The starting design was a helical, 71-residue minibinder modelled against a CdiA toxin EC869-like domain-containing protein from Spirochaetia.

Target sequence, possibly one domain of the protein: MLDEFLGNNTRINQPKIDRWHAGSGEVVSIKSLDPRLKSYQDPANFERRLNRYASLVNGYGGEGRKKYTMIDRADIRNRKLHLVLASGGLNNNQLKVLNSLRYDWAQRGIDLKVSYIYRG

Starting binder sequence: SLRELIREFDEAYRAYLKGDADPDEAIDIIPEIYRAGDLETARRVIREKSASDPDFQRRAIEALDRYAASQ

Computed backbone of the complex, before any changes:
């Protein structure tokens, strides 16, 4: 179910990254957030939280240890943050923040994908 | 700076205690504290700042240990 919802991604057992697509060189970090929580209603806090998510995927340098899927840093061509919004959608201020971040992150090589679950 | 990161952790933890934020907000700061300091500094911050919630503290230490092992 979740794998079909998230598309043709191959899930991996990794401490920092949720999916790796060897053909395209894409690493994916999947993060969930409930945008209705009071702290995330503040646009500055919402932006700060999302930027920290992006920082984690931006800083990923690969995996060389044998007990994990081997990912050579040189093979990483694309970085994606998949944001899963639990229990509802975004208000107008949060949408403005997200759209601005999508543009900024794209300039740094971070692709944003957004999915919604549990409509409230 | 390390001092700013510790302050952010404390603020995020307190927001979580109020029910205003996801506990993972505080936990996600820990890798930065570890990188700005060291493993023992990060452990001490977690134990001192989150003393009021042992279940959070255990989860945070496990996340730190998992992160450190991946370095």
């Amino acid at each position: 179910m979740l794998d079909e919802f998230l598309g043709n991604n191959t899930r991996i057992n990794q401490p920092k990254i949720d999916r790796w697509h060897a053909g395209s060189g894409e690493v994916v970090s999947i993060k969930s957030l409930d945008p209705r929580l009071k702290s995330y209603q503040d646009p500055a806090n919402f932006e700060r939280r999302l930027n920290r998510y992006a920082s984690l995927v931006n800083g990923y340098g690969g995996e060389g240890r044998k007990k994990y899927t081997m990912i050579d840093r040189a093979d990483i061509r694309n970085r994606k943050l998949h944001l899963v919004l639990a229990s509802g959608g975004l208000n107008n201020n949060q949408l403005k923040v997200l759209n601005s971040l999508r543009y900024d992150w794209a300039q740094r090589g971070i692709d944003l994908k957004v999915s919604y679950i549990y409509r409230g | 700076s390390l001092r700013e990161l510790i302050r952010e952790f404390d603020e995020a933890y307190r927001a979580y205690l109020k029910g205003d934020a996801d506990p993972d907000e505080a936990i996600d700061i820990i890798p930065e504290i570890y990188r700005a300091g060291d493993l023992e500094t990060a452990r001490r911050v977690i134990r001192e700042k989150s003393a009021s919630d042992p279940d959070f503290q255990r989860r945070a230490i496990e996340a730190l240990d998992r992160y450190a092992a991946s370095q």

All structures and binding effects described here were computed, and none was measured. In the starting complex, binder Glu8 and Glu32 formed salt bridges with target Arg52, and binder Asp28 formed one with target Arg49. The binder loop carrying Asp20 and Asp22 lay along target Lys38, Ser39 and Tyr40, while binder helix 4 reached target Pro15, Lys16 and Arg65. Each variant carried a binder mutation and was compared with the parent sequence, the best design up to that point.

D24E lengthened a helix 2 aspartate that made a backbone hydrogen bond with target Arg49. Predicted binding was essentially unchanged, and the parent sequence was retained. Glu24 only grazed the arginine, so the extra reach apparently offered little.

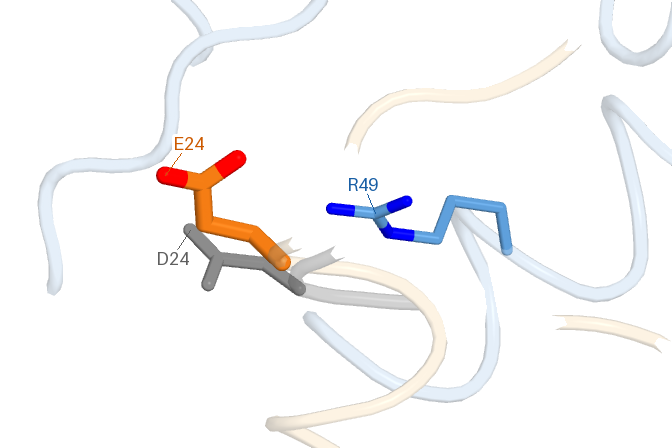
D24E beside target Arg49, with the old side chain in gray, the new one in orange and the target in blue. Dashes in these pictures mark polar contacts in a single prediction; only those that persist from model to model count as bonds in the text.

A36K placed a lysine in helix 2, where alanine had made no persistent contact with the target. The mutation was predicted to be helpful and entered the parent sequence. Lys36 made no lasting contact either, so the interface did not explain the gain.

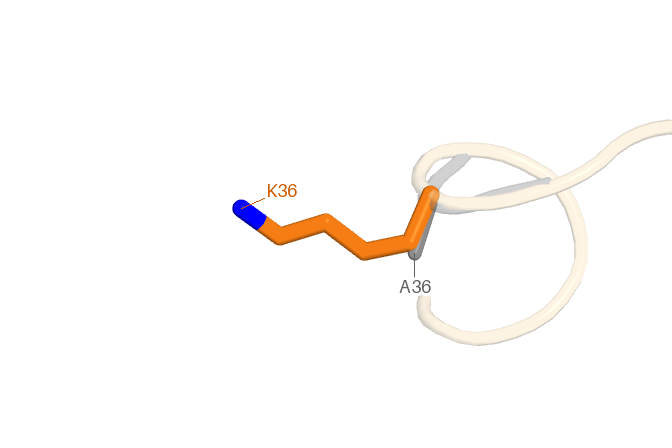
A36K, with the earlier binder superimposed on the new pose and no target residue near enough to show.

S52D introduced a negative charge at a binder loop serine that did not engage the target. Predicted binding was weaker, and serine was kept. The aspartate also stayed out of contact, but binder Asp22 stopped packing against target Tyr40, suggesting an indirect effect.

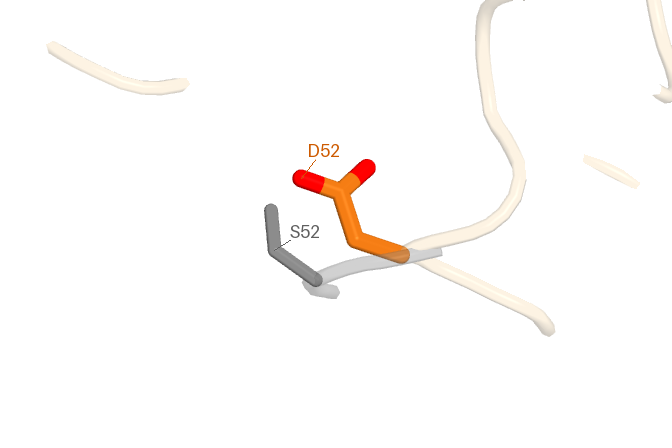
S52D, with no target residue close enough to appear.

P31L replaced a helix 2 proline that had no regular partner on the target. This variant greatly outperformed the parent sequence in silico and took its place. Leu31 settled against target Pro15 and Leu56, and binder Glu32 and Arg35 gained hydrogen bonds to target Ser55, although binder Asp28 lost its bridge to target Arg49. Covering a hydrophobic patch probably helped, as may restoring the backbone amide hydrogen that proline denies a helix.

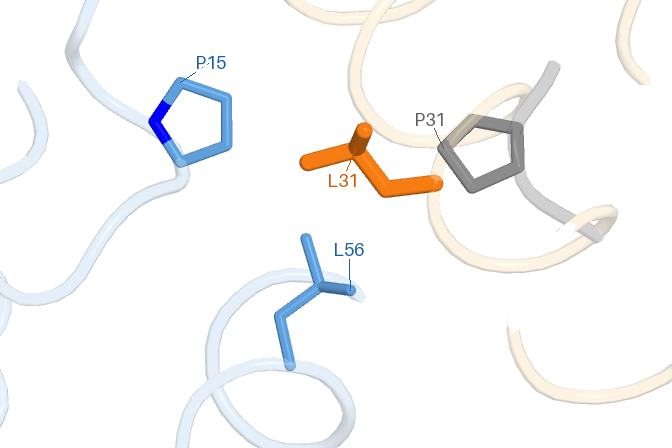
P31L with target Pro15 and Leu56.

In helix 4, R59V exchanged an arginine with no consistent target contact for a small hydrophobic residue. It was predicted to be harmless but brought no gain and was not adopted. Val59 merely brushed target Gln14, probably too lightly to matter.

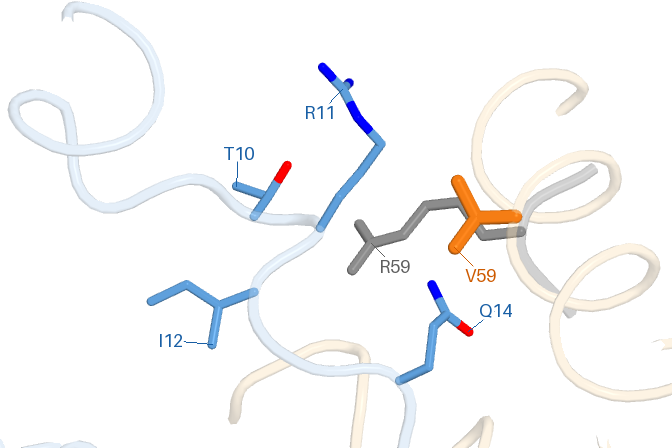
R59V with target Thr10, Arg11, Ile12 and Gln14.

D28Y altered a helix 2 aspartate that now paired with target Lys31 and rested against target Arg52 and Leu56. By the model, the variant was far less likely to bind, and it was discarded. No reliable binding arrangement emerged; the aromatic ring may have crowded the site while removing a useful charge.

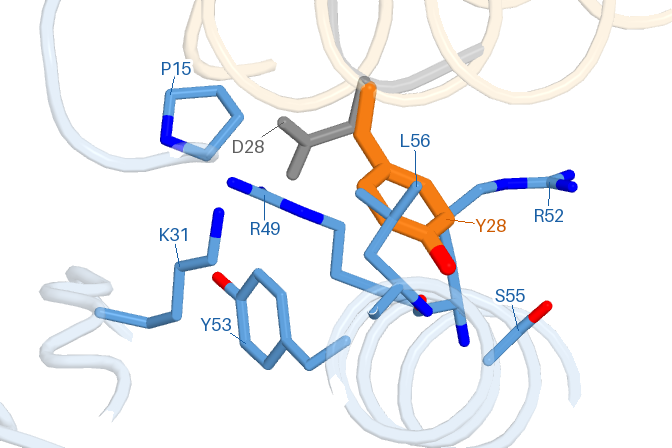
D28Y superimposed on the parent pose, among target residues including Lys31, Arg49, Arg52 and Leu56.

E32K reversed the charge of a helix 2 glutamate that lay against target Arg52 and Leu56 and hydrogen-bonded to target Ser55. The mutation was predicted to be very harmful and was dropped. The binder could not be placed with confidence, plausibly because an acidic hydrogen-bond acceptor had been lost beside the arginine and serine.

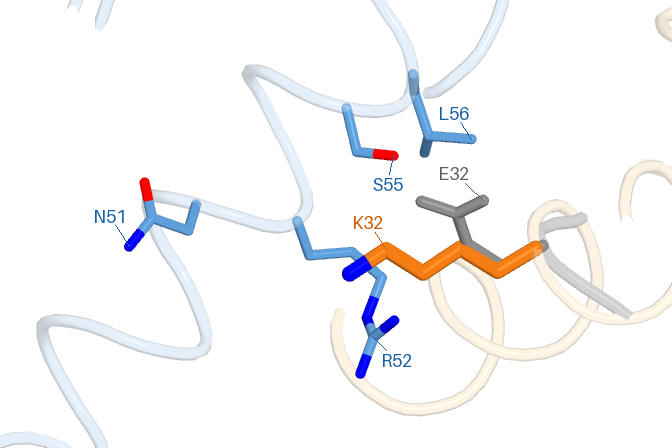
E32K overlaid on the parent pose, with target Asn51, Arg52, Ser55 and Leu56.

E32H replaced the same glutamate, the partner of target Arg52, Ser55 and Leu56, with a mostly neutral ring. Predicted binding was much weaker, so Glu32 stayed. Again the pose was uncertain, which suggested that avoiding a positive charge was not enough and that glutamate's own charge or shape mattered.

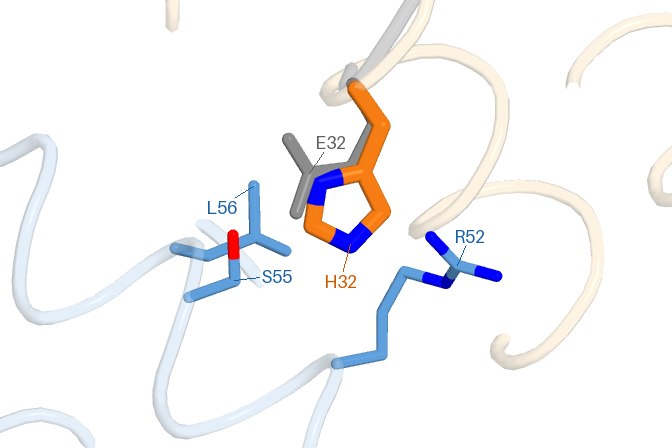
E32H overlaid on the parent pose, with target Arg52, Ser55 and Leu56.

I29M substituted a longer, flexible side chain for the helix 2 isoleucine that leaned on target Arg52. It was predicted to weaken binding severely and was rejected. No dependable complex was obtained, but isoleucine's compact, branched shape may have supported the arginine or the binder's own packing.

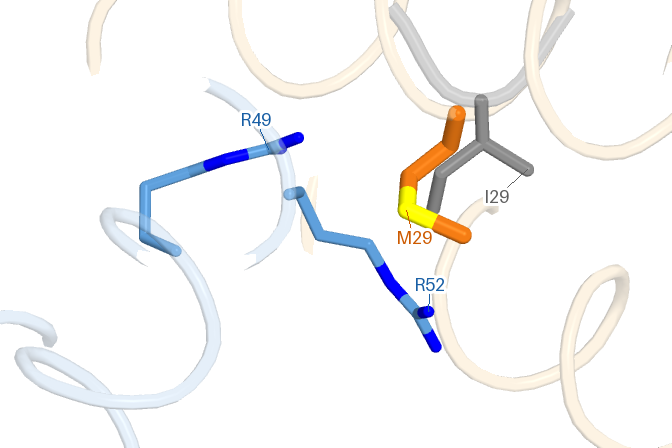
I29M with target Arg49 and Arg52.

R35M removed a helix 2 arginine that hydrogen-bonded to both the backbone and side chain of target Ser55. The variant underperformed in silico and was set aside. Met35 touched target Pro15 in a shifted pose, in which binder Leu31 left target Leu56 and binder Glu32 lost its bond to Ser55. The arginine's hydrogen bonds probably helped hold the helix in register.

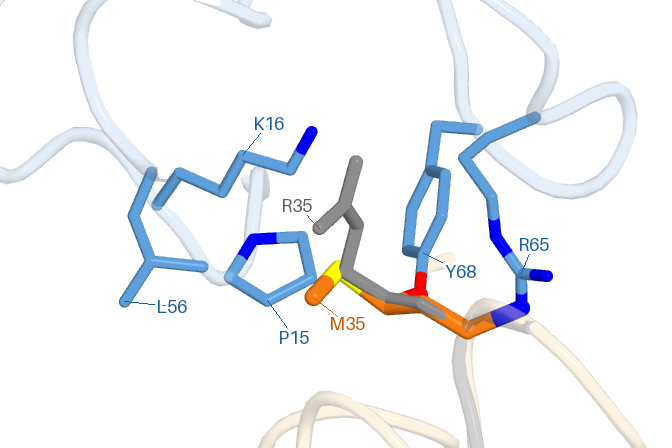
R35M, with the earlier binder superimposed on the new pose near target Pro15, Lys16, Leu56, Arg65 and Tyr68.

E25W put a large aromatic residue early in helix 2, where glutamate hydrogen-bonded to target Tyr40 and lay against target Arg49. The variant performed about equally in silico and was not carried forward. Trp25 contacted target Tyr40, Asn45 and Arg49, and binder Glu11 and Asp28 gained salt bridges to target Arg48 and Arg49, respectively. These gains may have been offset by lost links from binder Asp22, Asp28 and Ile29 to target Tyr40, Lys31 and Arg52, respectively.

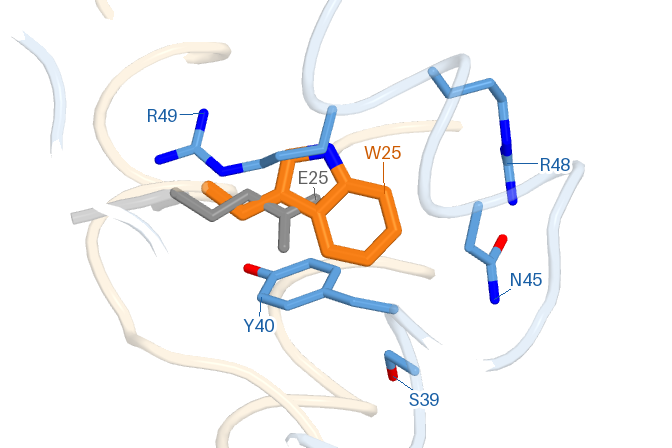
E25W with target Ser39, Tyr40, Asn45, Arg48 and Arg49.

E25Q converted that same glutamate, between target Tyr40 and Arg49, into a neutral amide. The mutation was predicted to be harmful and was not kept. Gln25 still touched Arg49 but no longer bonded to Tyr40. Binder Asp22 lost its backbone bond with that tyrosine and binder Ile29 left target Arg52, losses that apparently outweighed new bonds from binder Asp24 and Asp28 to Arg49.

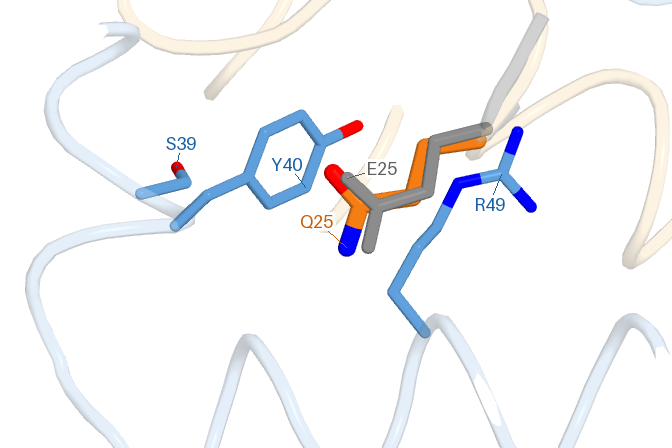
E25Q with target Ser39, Tyr40 and Arg49.

A21P changed a binder loop alanine that lightly touched target Leu37, Ser39 and Tyr40. The model made this variant much less likely to bind, and alanine was retained. It gave no trustworthy pose, perhaps because the loop could not accommodate proline's ring and still lie along the target.

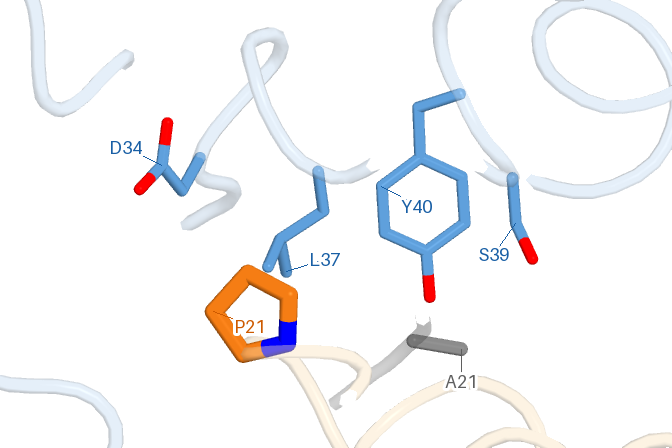
A21P superimposed on the parent pose, with target Asp34, Leu37, Ser39 and Tyr40.

E8L made a hydrophobic residue of the helix 1 glutamate that formed a salt bridge with target Arg52. Predicted binding was far weaker, and the mutation was abandoned. The binder's placement became uncertain, consistent with that charge pair serving as an anchor.

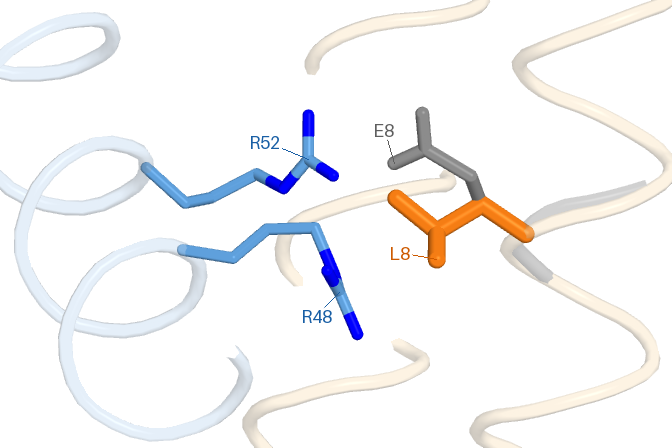
E8L superimposed on the parent pose, with target Arg48 and Arg52.

A21E added length and charge to the loop alanine that skimmed target Leu37, Ser39 and Tyr40. The variant underperformed by a wide margin in silico and was discarded. Glu21 hydrogen-bonded to Ser39 and pressed against it and Tyr40, while binder Glu25 gained a salt bridge to target Arg49. However, binder Asp20 lost a backbone bond to target Lys38, and binder Asp22 lost its hold on Tyr40. The larger side chain probably made its contacts at its neighbors' expense.

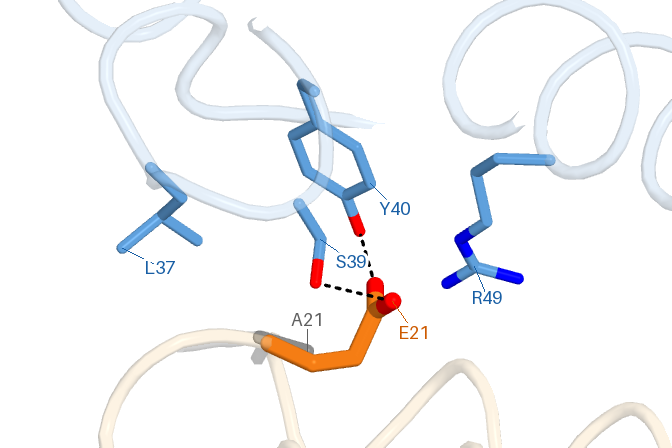
A21E with target Leu37, Ser39, Tyr40 and Arg49.

E25D shortened the helix 2 glutamate that bonded to target Tyr40 and touched target Arg49. It was predicted to strengthen binding and joined the parent sequence. Asp25 preserved both interactions and also packed against the tyrosine. Taken with the tryptophan and glutamine variants, this suggested that engaging Tyr40 mattered here, and that a short acid did so most effectively.

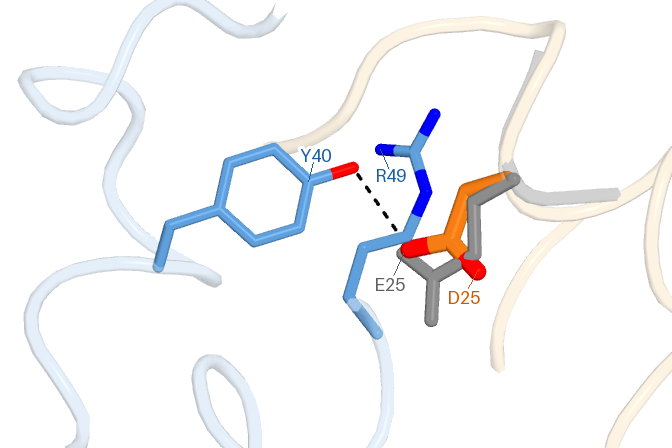
E25D with target Tyr40 and Arg49.

A51P introduced proline at a binder loop alanine with no sustained target contact. The variant was about as likely to bind, by the model, and the parent sequence stood. Pro51 remained clear of the target, and a hydrogen bond gained between binder Arg35 and the backbone of target Ser55 brought no evident benefit.

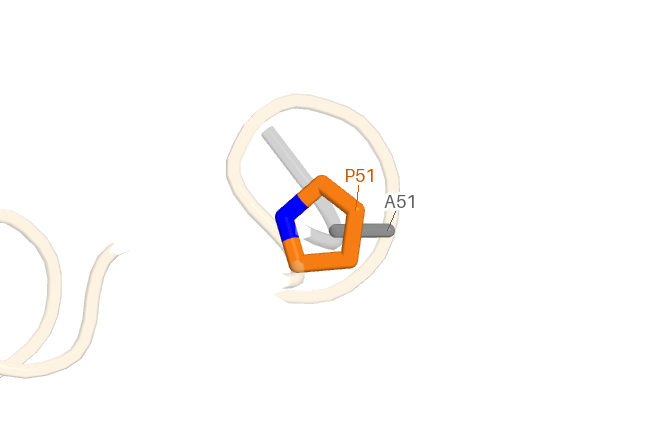
A51P, with no target residue near enough to show.

A21L placed a bulky hydrophobic side chain at the loop alanine that grazed target Leu37, Ser39 and Tyr40. It was predicted to be strongly harmful and was rejected. No convincing pose was found. Since proline, glutamate and leucine all fared poorly, limited room was the likeliest shared cause.

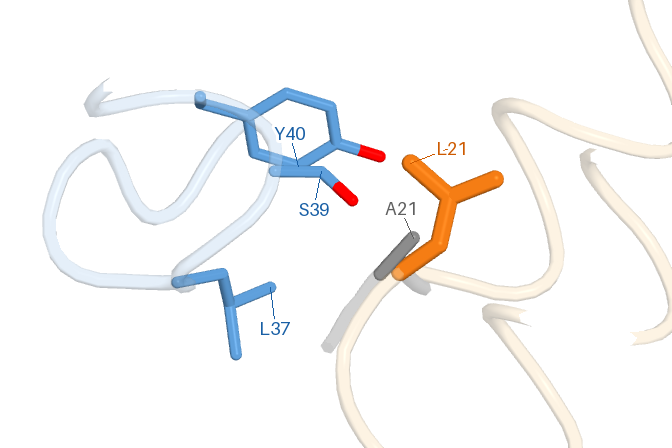
A21L overlaid on the parent pose, with target Leu37, Ser39 and Tyr40.

The best design overall was E25D+P31L+A36K, which had a confidently modelled interface and far stronger predicted binding than the starting design.

Its sequence was: SLRELIREFDEAYRAYLKGDADPDDAIDIILEIYRKGDLETARRVIREKSASDPDFQRRAIEALDRYAASQ

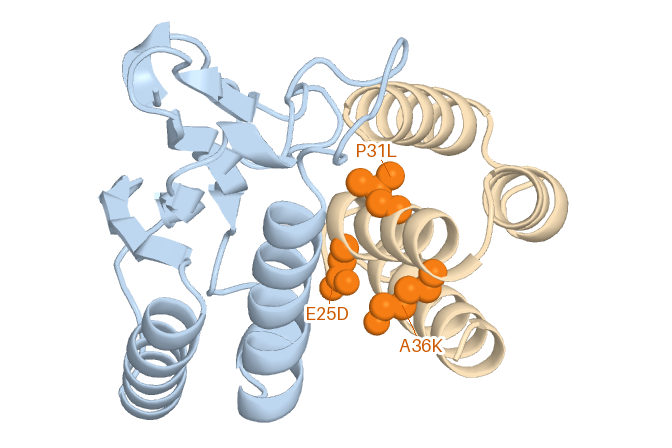
The final complex, with the target in pale blue, the binder in pale orange and the side chains of E25D+P31L+A36K as orange spheres.

The predictions favored a binder that met the target helix bearing Arg49, Arg52, Ser55 and Leu56 with a mixture of acids and closely fitted hydrophobic residues. Around target Arg52, they favored binder Glu8, Asp28 and Glu32 together with the branched Ile29. Leucine at binder position 31, covering target Leu56, gave the largest predicted gain, while binder Glu32 and Arg35 supplied hydrogen bonds to target Ser55. Along target Lys38 to Tyr40, the preference was for a short acid at binder position 25 and a small residue at 21, leaving binder Asp20 and Asp22 free to make their backbone bonds. Away from the interface, binder Lys36 and Ser52 were preferred for less clear reasons. The changes to avoid, by these predictions, were enlarging binder Ala21, removing the acids around target Arg52, replacing binder Ile29 or Arg35 with methionine, and giving up contact with target Tyr40.